Engineer: The target is a bacterial histidine kinase, possibly just one domain of it, and the binder is a nanobody.

Target sequence: MSELRELARGIHPAILTEEGLGAAVESAAGRSAVPVQVHIDLNGRMPEPVEATAYFVVTESLANVAKYAHASSVRVEVARRDGTLHVEVSDDGQGGADIGRGSGLRGLEDRVAAVGGRLRIESPMGNGTRVVAEIPSDA

Starting nanobody: QVQLQESGGGLVQAGGSLRLSCAVSGIIFDDYMFYWYRQAPGKQRELVAIILRSGSKRYADSAKGRFTISRDNTKNTVYLQMDNLKPEDTAVYYCNAGTMTSDYWGQGTQVTVSS

A model of the two together, with the target as the first chain:
């Protein structure tokens, strides 16, 4: 069973709790079949809902890449800037992600909004998919 | 074309109440989350409240217990009920309909709270 299933049930992987968001993201990236470039710029810990939501954005985005993107590579950025946590996942795949009703991306948007954040996506046909979450890091 | 039109602002004494409305057209209302933001002169625009597609709500700390966001899907209208108003609530209030790919804003409505 994947760590994604555990996170969806509200059971966090031990690495997120014990070692923090950066280590958890690097671990998830290491399990990706598609090569992932990871950039982490974090200082200290953030509230559990913030870290859990950011981790969920990364893992759901990587799962979507594996299922749909036909990508050669993925870039993941997780950085804390001026009280805001920036999470970005960009692939070089086919683009054209389904953002309609019933898509997994709408569920992701709902999860981010529940912690006061905002989710954006750019997925033009033929030019990959870029998913960006901005989450208030002090909540 | 998408239109968001705020109304219900005005001048009110501290301790008073106002109800803001945001009439929405040009989109499938049920597919959107809605936001209220506010901006006082010389300050950054700040989030006040969110209402999710499910109807679940979230508030900034400054609004909790005093403000209530709601949506009426039959009238394509979002509301912000503001009670126990304070001078620091003085701002232009903006309705926003956002998705992952689009960001629609109203023109704003002025709320002025006098002591």
């Amino acid at each position: 069973m994947s760590e994604l299933r555990e996170l969806a049930r509200g059971i966090h992987p031990a690495i997120l709790t014990e070692e923090g968001l950066g280590a958890a993201v690097e671990s998830a990236a290491g399990r990706s079949a598609v090569p992932v470039q990871v950039h982490i710029d974090l200082n200290g810990r953030m509230p559990e809902p913030v870290e859990a939501t950011a981790y969920f954005v990364v893992t759901e985005s990587l799962a979507n890449v594996a299922k749909y993107a036909h990508a050669s590579s993925v870039r993941v950025e997780v950085a804390r800037r001026d009280g805001t946590l920036h999470v970005e996942v960009s692939d070089d795949g086919q683009g054209g992600a389904d953002i309609g009703r019933g898509s997994g991306l709408r569920g992701l948007e709902d999860r981010v909004a529940a912690v006061g954040g905002r989710l954006r996506i750019e997925s033009p046909m033929g030019n990959g998919t870029r998913v960006v979450a901005e989450i208030p890091s002090d909540a | 074309q998408v239109q968001l039109q705020e109304s219900g602002g005005g001048l009110v004494q501290a301790g008073g109440s106002l109800r803001l409305s945001c009439a929405v057209s040009g989109i499938i209302f049920d597919d959107y989350m809605f936001y209220w933001y506010r901006q006082a002169p010389g300050k950054q625009r700040e989030l006040v409240a969110i209402i999710l597609r499910s109807g679940s709500k979230r508030y900034a700390d400054s609004a909790k217990g005093r403000f209530t966001i709601s949506r009426d899907n039959t009238k394509n209208t979002v509301y912000l009920q503001m009670d126990n108003l304070k001078p620091e609530d003085t701002a232009v209030y903006y309705c926003n309909a956002g998705t992952m790919t689009s960001d629609y804003w109203g023109q704003g409505t002025q709320v002025t709270v006098s002591s």

What is the site like?

Analyst: It runs from a target helix bearing R106, E109, D110 and A113, through a turn at G116 and G117, into a strand bearing R118 and R120. Numbering is sequential along each chain, with no antibody scheme. All structures and binding outcomes here are computed predictions, not measurements.

Engineer: What does R58S do to the nanobody?

Analyst: R58, in CDR2, hydrogen-bonds to the backbone of target A114 and lies against V115 and G116. The mutant is predicted to bind far more weakly. It has no reliable pose, and serine is probably too short to cover that turn.

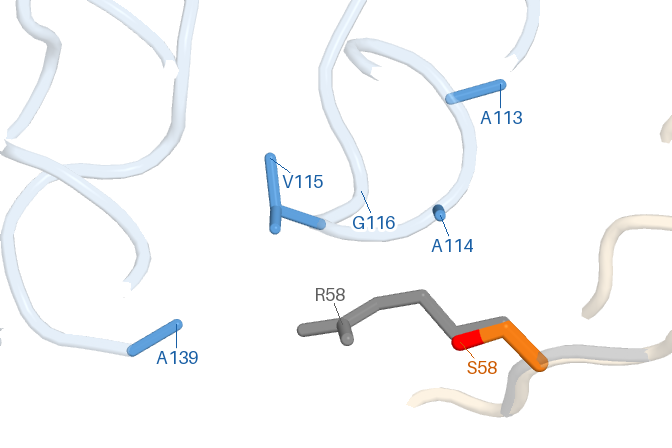
R58S near target A114, V115 and G116, with the old side chain gray, the new one orange and target residues blue. Here and below, any dashes link polar atoms that lie close in one sampled model; some don't hold up in repeat predictions, and the text doesn't count them.

Engineer: And R58Y?

Analyst: This replaces the same arginine beside target A114 to G116. Predicted affinity increases, making this the running best. Y58 rests on V115 and G116 without the hydrogen bond, and binder D31 loses its salt bridge to target R106. A flat ring may suit the exposed backbone around glycine well enough to outweigh those losses.

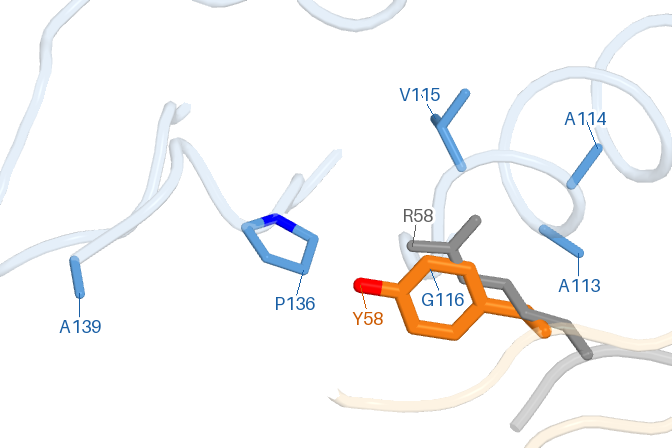
R58Y beside target A114, V115 and G116.

Engineer: What about adding Y35N+G98D?

Analyst: Y35 in CDR1 leans on target R118, while G98 in CDR3 only grazes E109 and R118. The modelled interaction gets much weaker, with no dependable placement. Losing the ring against R118 could be responsible, but so could the new carboxylate.

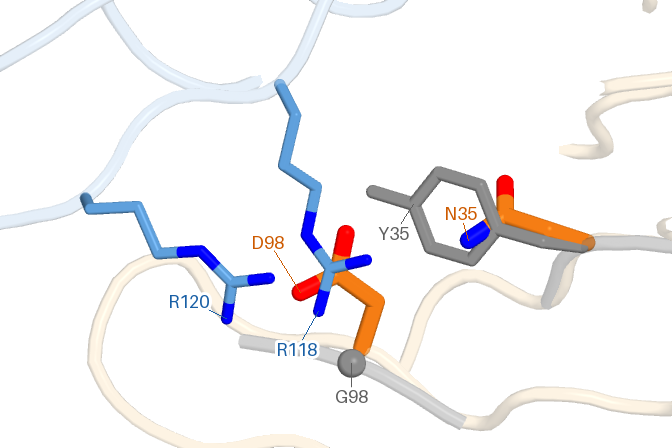
Y35N+G98D with target R118 and R120.

Engineer: How does R53N fare?

Analyst: R53, in CDR2, forms salt bridges with target E109 and D110 and lies against R106 despite their like charges. This mutant ranks far lower, and its pose is uncertain. A short, neutral asparagine presumably cannot replace the pairing with those acids.

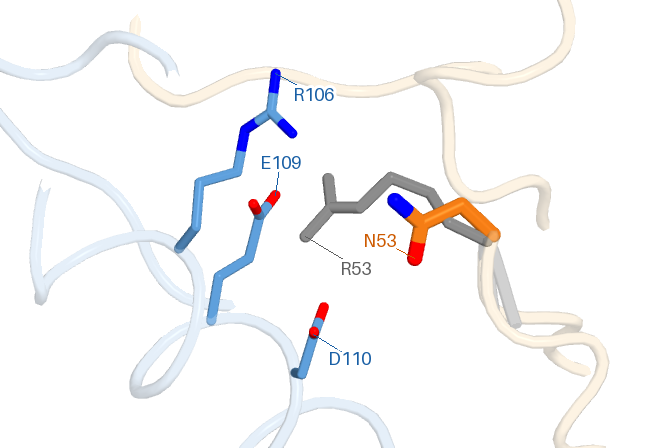
R53N near target R106, E109 and D110.

Engineer: What happens with D31Q+G98E?

Analyst: In the running best, D31 of CDR1 just brushes target R106, and G98 scarcely reaches E109 and R118. Predicted affinity decreases sharply, and no clear pose emerges. An acid at binder position 98 might be repelled by target E109, though neither acidic substitution appears alone.

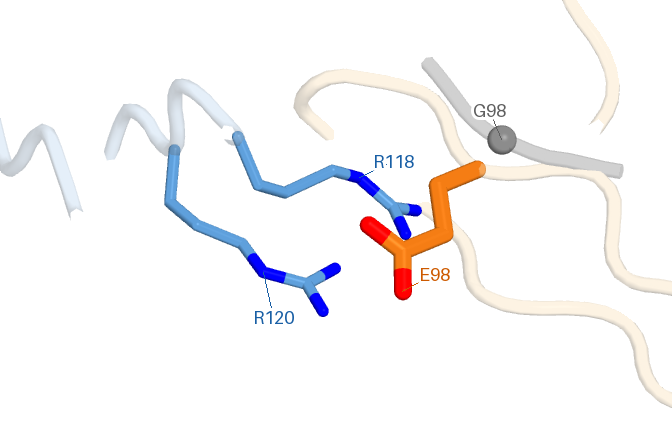
G98E with target R118 and R120.

Engineer: And L52F+Y58L?

Analyst: Both sit in CDR2, L52 against target D110 and A113, and Y58 over V115 and G116. The pair is predicted to diminish binding greatly, leaving no trustworthy pose. Phenylalanine may crowd the helix, or leucine may cover the turn poorly.

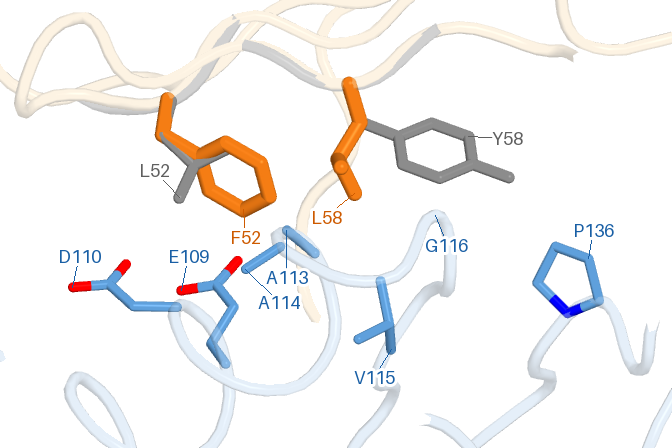
L52F+Y58L along target D110, A113, V115 and G116.

Engineer: What does Y35H+N96S give?

Analyst: Both original residues hold target R118, Y35 by packing and N96, in CDR3, by a hydrogen bond. The mutant ranks much lower and cannot be placed with confidence. Shrinking both side chains plausibly leaves that arginine poorly supported.

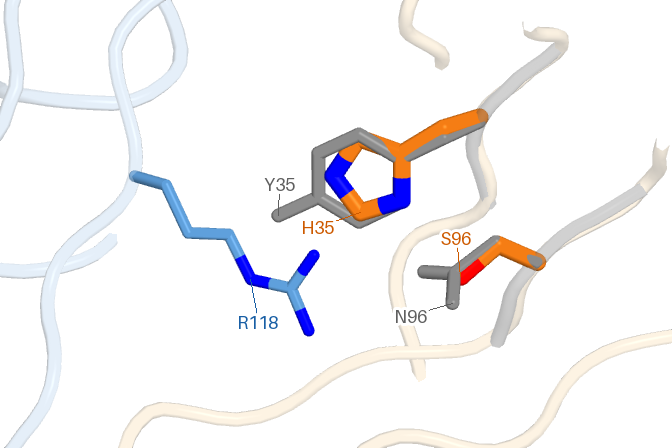
Y35H+N96S around target R118.

Engineer: How about K57T+G98F?

Analyst: K57 in CDR2 has no lasting target contact, and G98 only skims target E109 and R118. The modelled interaction gets much stronger, so both mutations join the running best. F98 lies across target R118, L119 and R120, while T57 still makes no steady contact. Binder Y35 gains a hydrogen bond to the backbone of target G117, binder M100 trades target L119 for R120, and binder M33 leaves target D110. The ring probably fills empty space over the strand, although its effect is not separated from that of K57T.

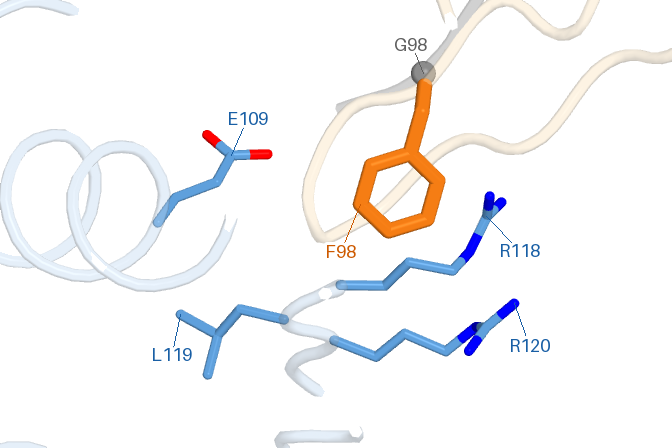
G98F with target E109, R118, L119 and R120.

Engineer: From there, what does N96V do?

Analyst: N96 hydrogen-bonds to target R118. With valine, the nanobody is predicted to bind much more weakly. No reliable pose remains, likely because valine, though similar in size, has no side-chain oxygen to accept that bond.

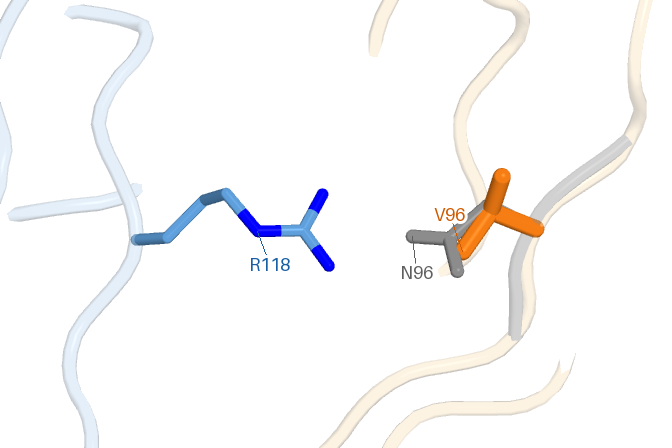
N96V beside target R118.

Engineer: And L52V+D103P?

Analyst: L52 contacts target D110 and A113, and D103 in CDR3 makes salt bridges with target R118 and R120. Predicted affinity decreases steeply, and the arrangement is unresolved. Proline removes the charge and may distort the loop, while valine shortens the reach to the helix. Either could matter.

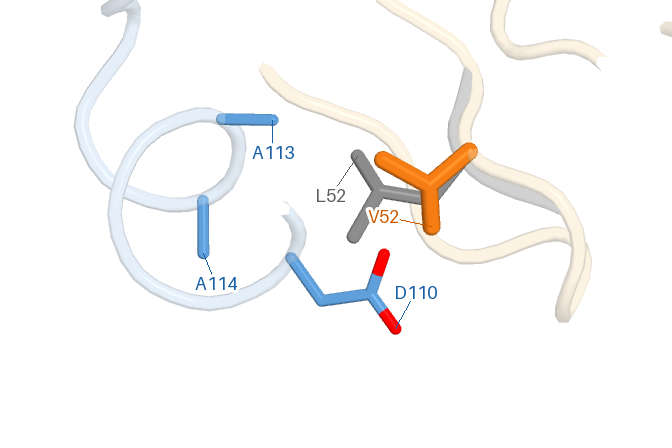
L52V near target D110, A113 and A114.

Engineer: What comes of Y35R+L52Y?

Analyst: Y35 bonds to the backbone of target G117 and rests against R118, while L52 meets D110 and A113. This mutant ranks far lower, without a credible pose. The new arginine may repel target R118, and tyrosine may be too bulky beside the helix.

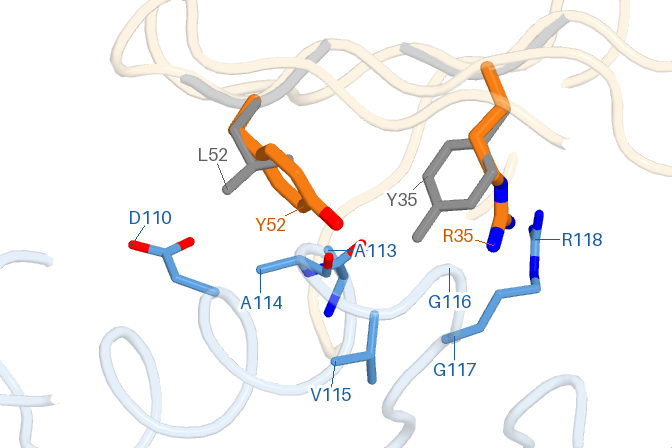
Y35R+L52Y with target D110, A113, G117 and R118.

Engineer: What about I28L+Y58H?

Analyst: I28 in CDR1 has no consistent target contact, and Y58 covers target V115 and G116. The modelled interaction gets weaker. L28 remains uninvolved, while H58 keeps the packing and adds a hydrogen bond to the backbone of target A114. These contacts don't explain the decline, but as with R58, having that bond is no guarantee of an advantage.

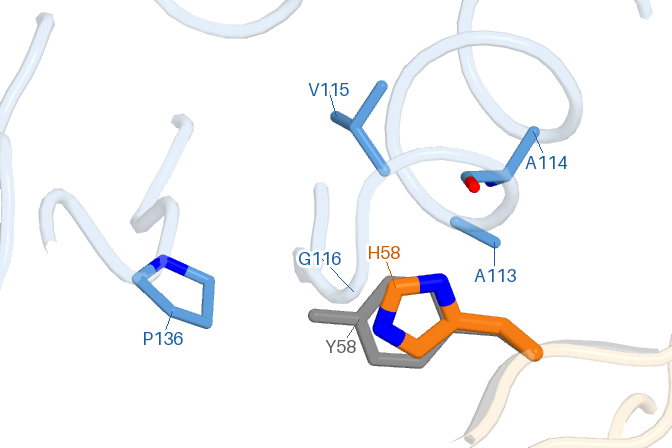
Y58H beside target A114, V115 and G116.

Engineer: How does R53K+Y58F compare?

Analyst: R53 pairs with target E109 and D110 and touches R106, and Y58 sits on V115 and G116. The combination is predicted to diminish binding severely. K53 keeps the bridge to E109 and stays near the positive R106, but loses the D110 bridge and the packing. F58 covers target A114 through G116. Elsewhere, binder D31, L52 and M100 lose target R101, A113 and R106 respectively, though M100 regains L119. Lysine's narrower charged tip seems the likelier cause, but the mutations are not separated.

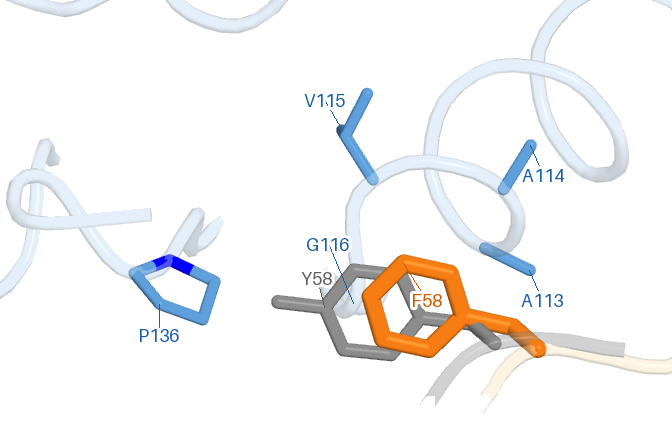
Y58F beside target A114, V115 and G116.

Engineer: And R53E?

Analyst: This reverses the charge of the arginine lying by target R106 and bridging E109 and D110. Predicted affinity decreases greatly, with no settled pose. Any attraction to R106 is probably outweighed by facing those acids with another acid.

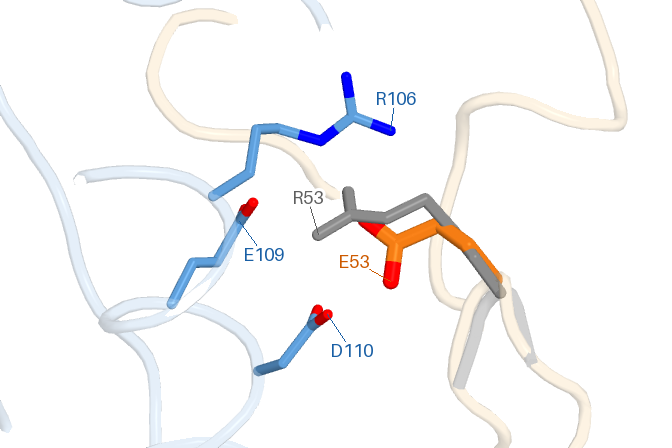
R53E near target R106, E109 and D110.

Engineer: What does Y35H do alone?

Analyst: Y35 supplies packing against target R118 and a hydrogen bond to the G117 backbone. The mutant is predicted to bind far more weakly. H35 hardly reaches R118 and lacks the bond, and binder D103 loses its salt bridge to target R120, though binder M100 picks up target L119. Tyrosine's larger ring and hydroxyl appear to provide the reach needed here.

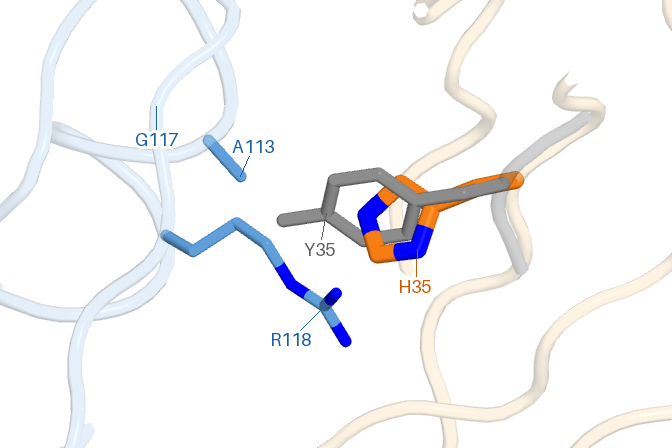
Y35H with target A113, G117 and R118.

Engineer: And R53S?

Analyst: Again the arginine paired with target E109 and D110 is replaced. The modelled interaction gets far weaker, and the placement is unreliable. Together with asparagine and glutamate, serine suggests that this position needs a long, positive side chain.

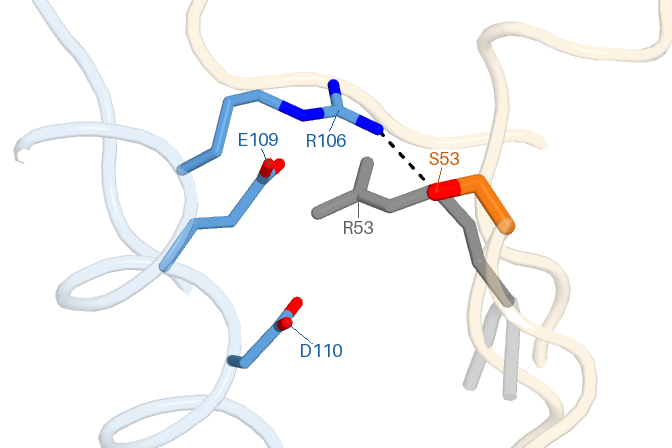
R53S near target R106, E109 and D110.

Engineer: What happens with Y58H+F98Q?

Analyst: Y58 lies on target V115 and G116, and F98 spans R118 to R120. The mutant ranks much lower and has no convincing pose. The other mutant containing Y58H keeps its pose and falls less far, so losing the F98 ring probably adds to the damage.

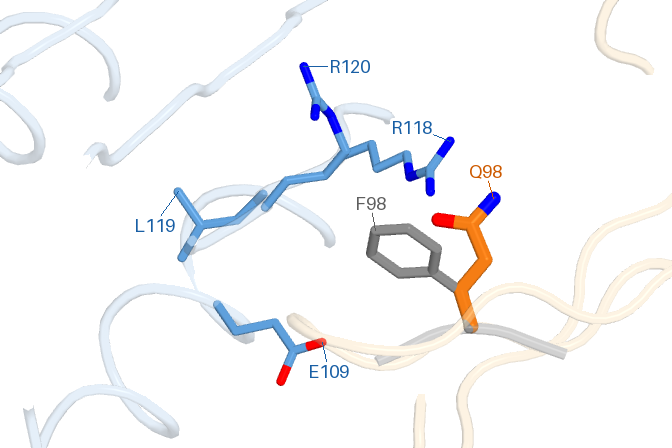
F98Q with target E109, R118, L119 and R120.

Engineer: How about M33L+I50N?

Analyst: M33 in CDR1 touches target E109 and A113, and I50 in CDR2 rests on G116. This pair is predicted to boost binding and is carried forward. L33 keeps methionine's contacts, while N50 exchanges the packing for a hydrogen bond to the backbone of target A113. Binder Y58 extends onto target A114, and binder M100 shifts from target R120 to L119. Asparagine may satisfy an exposed carbonyl at the helix end, and leucine may pack with less loss of flexibility, but neither can be credited alone.

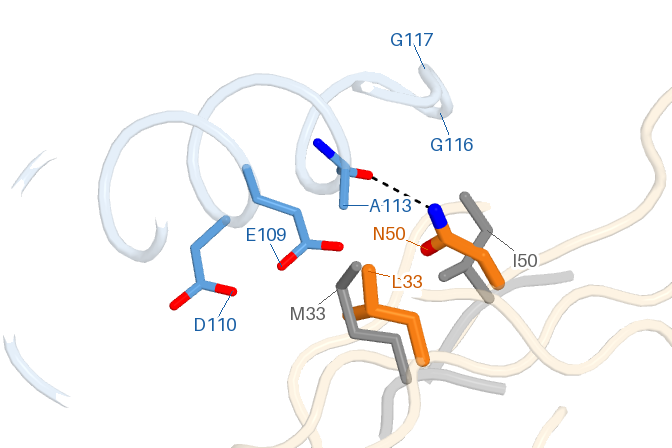
M33L+I50N with target E109, A113 and G116.

Engineer: Which design is best overall?

Analyst: The one carrying M33L+I50N+K57T+R58Y+G98F. It is predicted to bind far more tightly than the starting nanobody, and its interface is modelled with confidence.

Final sequence: QVQLQESGGGLVQAGGSLRLSCAVSGIIFDDYLFYWYRQAPGKQRELVANILRSGSTYYADSAKGRFTISRDNTKNTVYLQMDNLKPEDTAVYYCNAFTMTSDYWGQGTQVTVSS

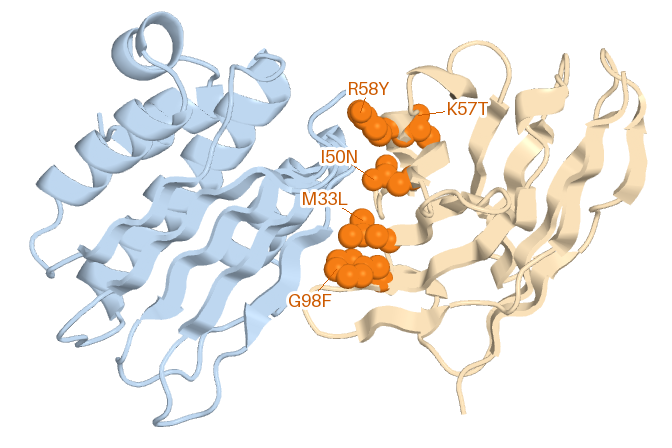
The whole final complex, with the target pale blue, the binder pale orange and side chains that differ from the start as orange spheres.

Engineer: So what does this target want from a binder?

Analyst: Along the helix, the predictions favor arginine at binder position 53 to pair with target E109 and D110, with leucines at binder 33 and 52 against target A113. At the helix end and turn, they favor tyrosine at binder 58 lying over target A114 to G116, and asparagine at binder 50 bonding to the backbone, though N50 is only seen together with L33.

Along the strand, they favor surrounding target R118 with aromatic and polar partners: the binder's Y35 and F98 for packing, N96 and framework Y37 for hydrogen bonds, and D103 for salt bridges that also take in target R120. Binder M100 lies between helix and strand and pairs its backbone with target I121, but no mutant tests it.

The clearest things to avoid are replacing binder R53, shortening Y35, putting serine at 58 and removing the polar group of N96. Acids or glutamine at 98, resizing L52 and proline at 103 also look unfavorable, although that evidence comes only from paired mutations.